# Fitting a nanobody to a helical face of MoeA

A small serine on one of the target's helices sits where the nanobody's CDR1 and CDR2 loops meet. That target is molybdopterin molybdenumtransferase MoeA, from a Planctomycetales bacterium. All structures here are computed, and every statement about binding is a prediction from a modeled interface, not a measurement.

Target sequence: MTHDQAKRLFRKAVECLVDEGGPVKERLLIAYASQLSRIAPSELPPKMVSGFDGFQVKLGQDEVVGDRGNAAAEIAKMSDAEASDIARAVFAMFCDLHDIE

Starting nanobody: QVQLVESGGGLVQPGGSLRLSCVASGFSSLLLVINWFRQAPGKEREFVAGVNLRNGNAYYADSVKGRFTVSRDDAKNTVYLQMNSLKPEDTGVYYCKRYDYSRNLRLWGQGTQVTVSS

Co-folded model of the target and the binder:
């Protein structure tokens, strides 16, 4: 499996994060909502699925019965430092997916 | 200094079982992962299995699905790889690798030898 769609979505997510047009929390929300939320775990190499699953649980899923995940609310709770750490994790996963050290 | 230490390797006959251990700490991150890799002589290191240490979800390479199981004992800060129905093709040095994606930290263990032969 070449993982081409996941590679494209991660690349676009990184592009959102490096955009100079706003605060890091806003850029993270755009990167997640427009790109990363569309990646199914099955589209990733098995070695990455555990890390991405944790990321998806943090931002994309709400385990409260009857409620849907709300990335905007989860990101709103973060400090800028926390959002920057999550953005760094997105870049690290992008690098792992593209075999970049 | 933080290190990952693998143990439990050895010599076993085809069809046998082994349980590898990897002592791991630092369960404070949602993005903390332990992966098992193996390397046969003259070959590239390959992914075997992985687990997210926060939620316990485990993932496997196709070549080991149904035969290998990852588990953990939080009281001992240890991740296990239970290897059943072992084949000669499973021979190699087994490594655990700790990933903390939130901090971009990656640590390798020293490896433990597994040999499957008559």

Numbering is sequential along each chain and follows no antibody scheme. The serine is target Ser50, which rests against binder Val33 and Tyr59, while its backbone hydrogen-bonds to binder Asn52. Nearby, binder Leu31 lies against target Gly54, Phe55 and Met93. From CDR3, Tyr101 and Arg106 reach target Asp96. Each step makes replacements in the current lead, the best design so far.

## CDR2 beside target Ser50

The first step, N52D, ranks worse than the starting design. Binder Asn52 hydrogen-bonds to the backbone of target Ser50, and the aspartate variant cannot be placed reliably. Aspartate lacks the amide's hydrogen-bond donor and brings negative charge near target Asp53, either of which might matter in this design.

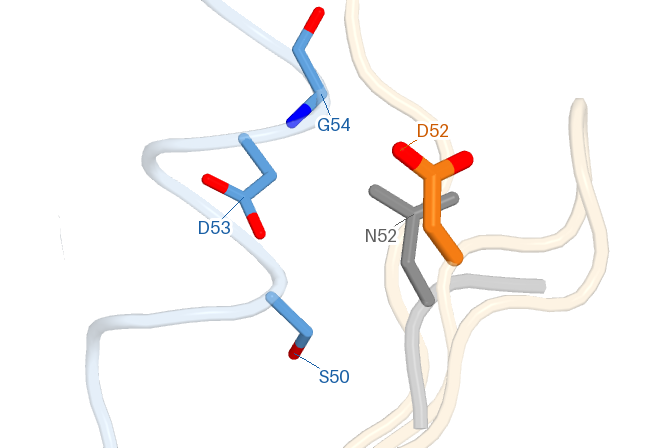
N52D beside target Ser50, Asp53 and Gly54, with the old side chain gray, the new one orange and target residues blue. Dashes in these pictures mark polar contacts in a single prediction; the text follows the consensus of the predictions, so the two can differ.

N52H is predicted to impair binding. Histidine can donate a hydrogen bond, but its ring may not reproduce asparagine's approach to target Ser50. The modeled arrangement is too uncertain to tell, and the starting design remains the current lead.

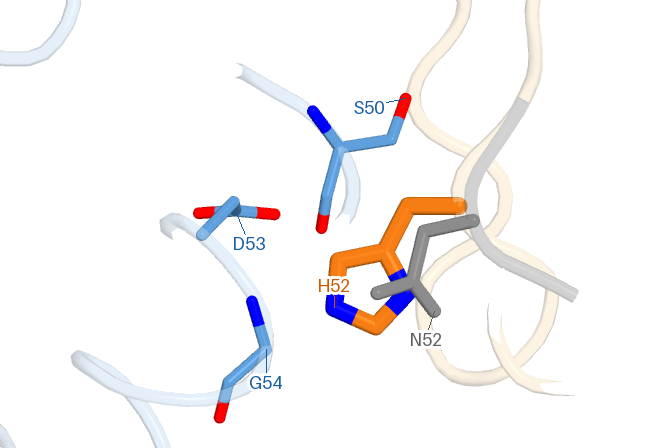
N52H, with the variant laid onto the earlier design's pose, near target Ser50, Asp53 and Gly54.

## CDR3 at target Asp85

S102I is predicted to improve binding. In CDR3, Ser102 only grazes target Asp85 and Ala89, whereas isoleucine settles against Asp85. The larger, branched side chain plausibly covers surface that serine leaves open, although binder Tyr101 loses its contact with target Ala92. This variant becomes the current lead.

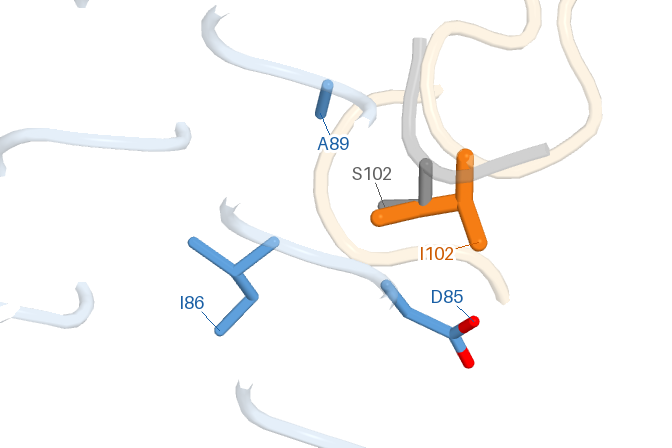
S102I with target Asp85, Ile86 and Ala89.

## The helix from target Ser50 to Lys58

N52R+N104D ranks far worse and is dropped. Beforehand, binder Asn52 bonds to target Ser50 and CDR3's Asn104 brushes target Ala92; afterward, no dependable arrangement emerges. Arginine may be too long to fit beside the helix, but neither replacement can be blamed alone.

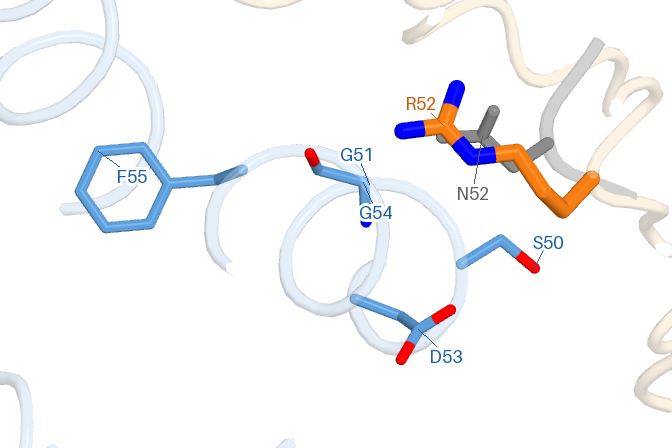
N52R among target Ser50, Gly51, Asp53, Gly54 and Phe55.

With N52L+N55G, the nanobody is predicted to bind more tightly. Binder position 52 trades its hydrogen bond for nonpolar contact with target Gly54 and Val57. Binder position 55 gives up a hydrogen bond to target Asp53 and now just skims Val57, while binder Asn57 switches to bonding Asp53 through its own backbone. The new packing may outweigh the lost polar contacts, though the credit belongs to the pair. Both are carried forward.

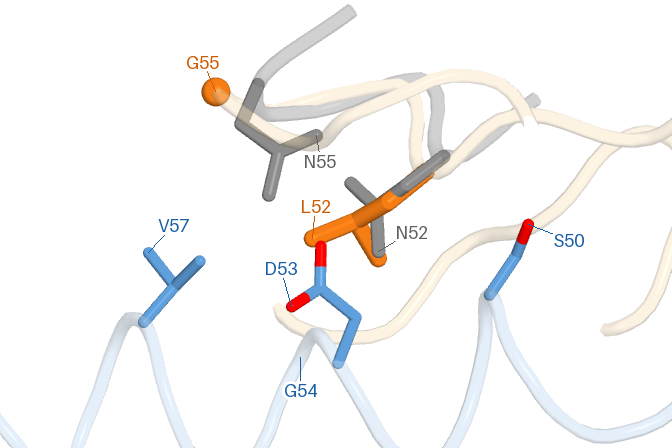
N52L+N55G facing target Ser50, Asp53, Gly54 and Val57.

L31D+G56A gives a much poorer predicted binder. CDR1's Leu31 lies against target Gly54 and Phe55, and CDR2's Gly56 lightly meets target Asp53; neither new residue holds a consistent contact. The nanobody shifts, moving its Leu52 from target Gly54 toward Val49 and Ser50 and separating its Leu30 from target Lys58. Placing a carboxylate on a nonpolar patch is a likely cost, though the alanine may contribute. Neither is kept.

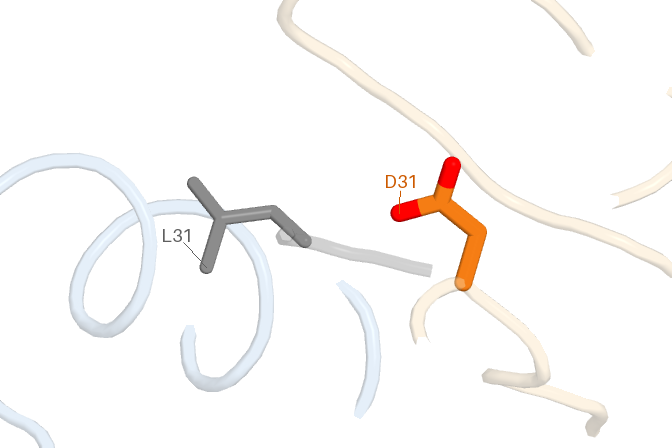
L31D, with the old binder laid onto the new pose and no target residue close enough to draw.

L52D is predicted to impair binding severely, so leucine stays. Binder Leu52 covers target Gly54 and Val57, while the aspartate variant has no trustworthy placement. In this particular lead, the interface may depend on that packing, or tolerate an acid near target Asp53 poorly.

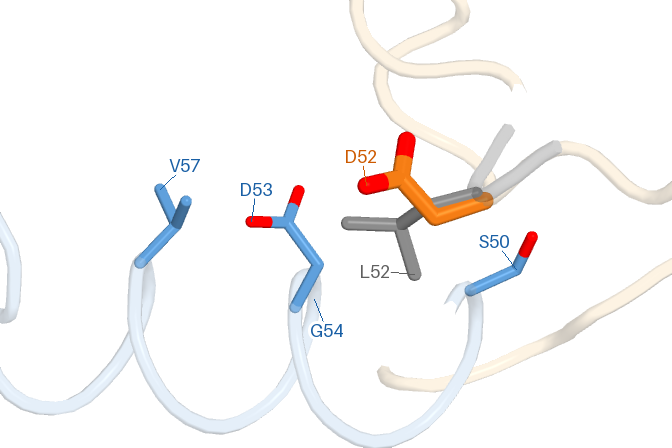
L52D alongside target Ser50, Asp53, Gly54 and Val57.

N57R leaves predicted binding about the same. In CDR2, Asn57's backbone hydrogen bond to target Asp53 gives way to an arginine salt bridge, and CDR3 gains contacts with target Ala89 and Ala92. These apparent gains do not explain the flat result, although exposed charges often gain little by pairing because water already solvates them well. The current lead keeps Asn57.

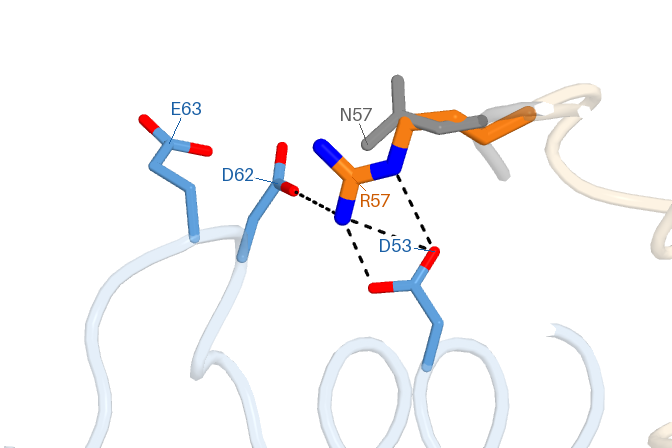
N57R with target Asp53, Asp62 and Glu63.

L30G ranks about level with the current lead. CDR1's Leu30 leans on target Lys58, and glycine makes no lasting contact, while binder Tyr101 picks up target Ala89. The contact with lysine therefore seems dispensable, but the replacement is not adopted.

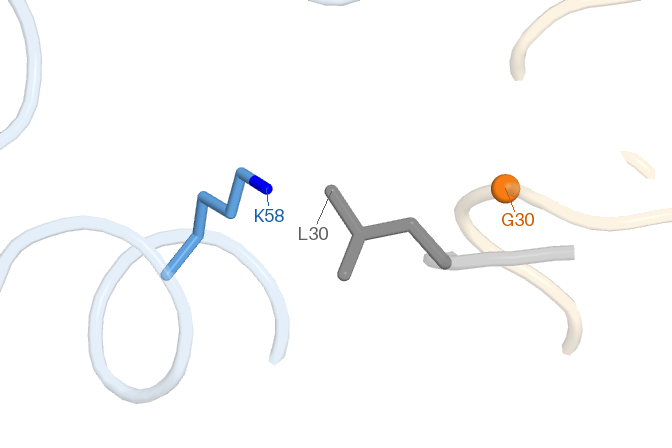
L30G next to target Lys58.

## CDR3 at target Asp96

Y99R makes a better predicted binder. CDR3's Tyr99 has no consistent partner, whereas arginine forms a salt bridge with target Asp96 and a hydrogen bond to the backbone of target Ala92. Binder Tyr101 also gains contacts with target Ala89, Ala92 and Asp96, though binder Asn57 loses its backbone bond to target Asp53. A long, positive side chain appears to put an idle position to work against an acidic partner. Arg99 joins the current lead.

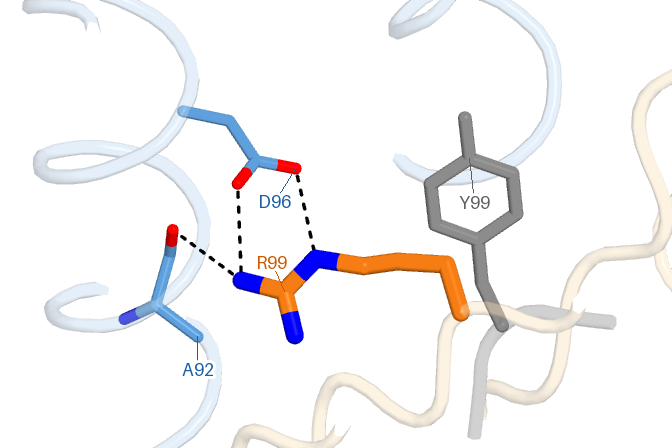
Y99R with target Ala92 and Asp96.

## The surface around target Gly54

L31F+I102S makes no appreciable difference to predicted binding. Binder Phe31 keeps leucine's contacts with target Gly54 and Phe55 and extends to Ile86, Ala89 and Met93. Binder Ser102 still touches target Asp85 and adds a hydrogen bond to its backbone, while binder Arg99 and Tyr101 lose hydrogen bonds to target Ala92 and Asp96, respectively. Since isoleucine outranks serine in the earlier step, its removal may offset a benefit from the ring. The pair is set aside.

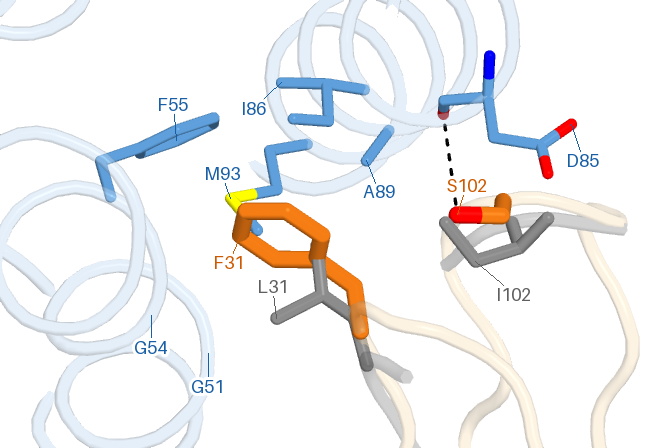
L31F+I102S with target Gly54, Phe55, Asp85, Ile86, Ala89 and Met93.

L52D, now made in the lead carrying Arg99, ranks about the same. Here binder Leu52 only skims target Ser50 and Gly54, and aspartate rests against Ser50, while binder Tyr101 loses some packing. The contrast with the earlier L52D step shows that a replacement's effect depends on its background. Perhaps Arg99 anchors the nanobody enough for position 52 to matter less. Leucine is retained.

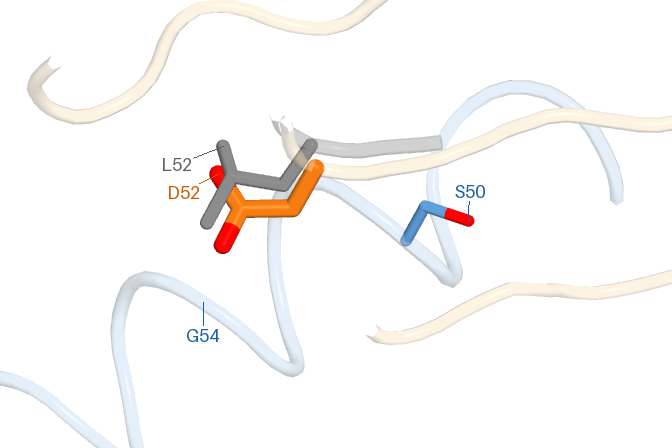
L52D near target Ser50 and Gly54.

L31F+G55N is predicted to bind more tightly. Binder Phe31 again reaches beyond target Gly54 and Phe55 to Ile86, Ala89 and Met93, and the same CDR3 hydrogen bonds are lost. The restored binder Asn55 lightly touches target Asp53 and Val57, where glycine has no stable contact. An aromatic ring bridging the nonpolar faces of two helices is an attractive explanation, but no variant tests it alone. Both replacements enter the current lead.

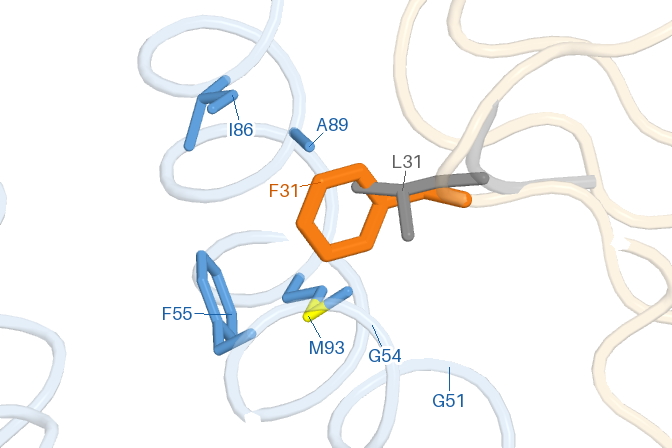
L31F among target Gly51, Gly54, Phe55, Ile86, Ala89 and Met93.

## The stretch from target Pro46 to Ser50

G50K+N55V is predicted to bind far more weakly and is discarded. In the current lead, binder Gly50 hydrogen-bonds through its backbone to target Ser50, while binder Asn55 makes only glancing contacts. The variant cannot be positioned with confidence. Lysine may crowd the close approach that glycine permits, though valine's share of the loss is unknown.

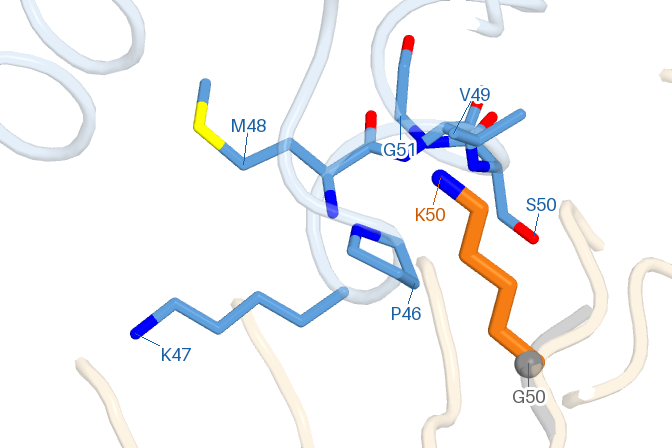
G50K, with the variant laid onto the earlier design's pose, beside target Pro46 through Gly51.

After Y59H, the ranking is essentially unchanged. CDR2's Tyr59 lies against target Pro46 and Val49, and histidine keeps only the Val49 contact. A smaller ring apparently suffices here, but with no gain the current lead keeps tyrosine.

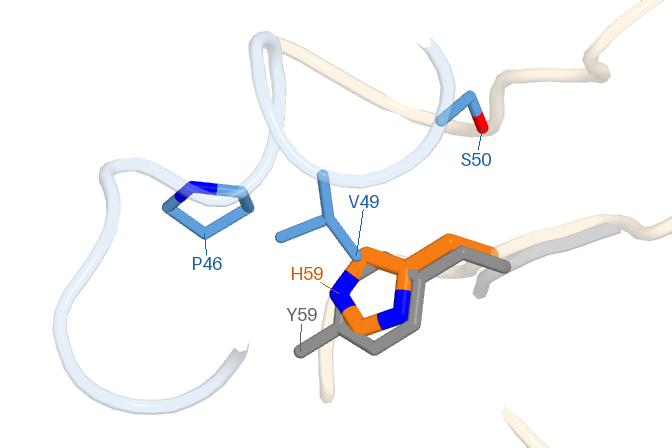
Y59H with target Pro46, Val49 and Ser50.

## The loops facing target Ala92 and Ser50

N104K ranks worse, so asparagine stays. Binder Asn104 grazes target Ala92, and lysine makes similarly faint contact with target Phe91 and Ala92. The new charge finds no acidic partner, but the contacts do not account for the decline.

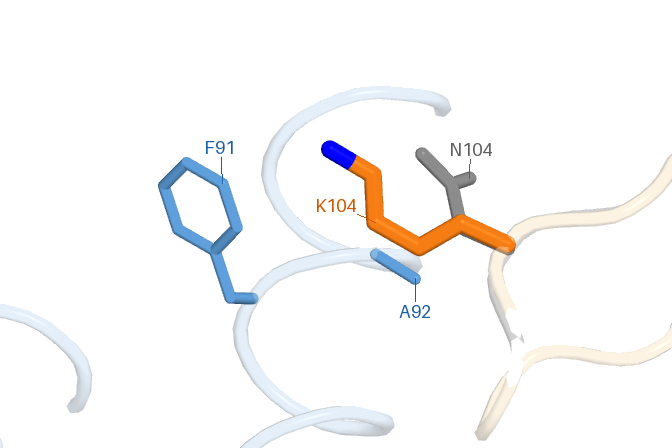
N104K beside target Phe91 and Ala92.

V33S+N104L yields a far poorer predicted binder and is not kept. CDR1's Val33 sits against target Ser50, whereas serine hydrogen-bonds to it and to the backbone of target Gly51. Meanwhile, binder Gly50 and Val51 lose their backbone bonds to target Ser50, and CDR2's packing rearranges. Binder Leu104 stays peripheral, brushing target Arg88 and Ala92. The new hydrogen bonds may displace a more favorable network, although the leucine cannot be ruled out as a cause.

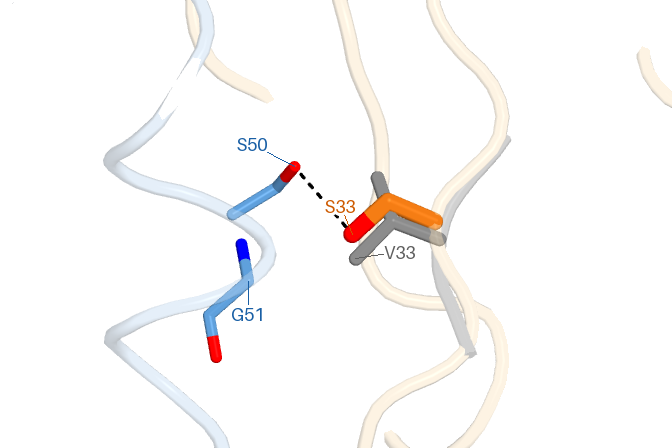
V33S with target Ser50 and Gly51.

## The whole interface

The best design is the lead produced by L31F+G55N. It differs from the start by L31F+N52L+Y99R+S102I, since position 55 has returned to asparagine. It ranks far better than the starting nanobody, and its interface is predicted with confidence.

Final nanobody: QVQLVESGGGLVQPGGSLRLSCVASGFSSLFLVINWFRQAPGKEREFVAGVLLRNGNAYYADSVKGRFTVSRDDAKNTVYLQMNSLKPEDTGVYYCKRRDYIRNLRLWGQGTQVTVSS

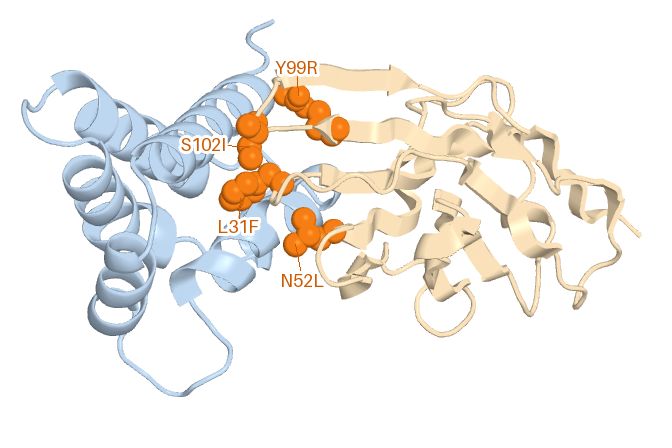
The final complex, with the target pale blue, the binder pale orange and side chains that differ from the start as orange spheres.

The predictions favor a binder that covers the nonpolar surface shared by two target helices. Aromatic residues at binder positions 31 and 101 do this, both reaching target Ala89 and Met93, while isoleucine at 102 adds packing against target Asp85. Target Asp96 favors positive partners, supplied by binder Arg99 and Arg106. Of the retained replacements, Y99R and S102I have the clearest support, because each ranks better on its own.

Around target Ser50, the models favor a close fit, with nonpolar Val33, tiny Gly50 and backbone hydrogen bonds from the binder's CDR2. Binder Phe37 and Phe47 lie against target Lys47, and binder Asn35 bonds to its backbone, though these positions go untested. Leucine is a reasonable choice at binder position 52, whose sensitivity depends on the rest of the design. Binder positions 30, 57 and 59 tolerate the replacements tried.

The predictions argue against lysine at binder position 104 and, in some backgrounds, aspartate, histidine or possibly arginine at 52. Paired replacements also suggest avoiding an acid at 31, a long side chain at 50 and a small polar residue at 33, even when that last choice adds hydrogen bonds of its own.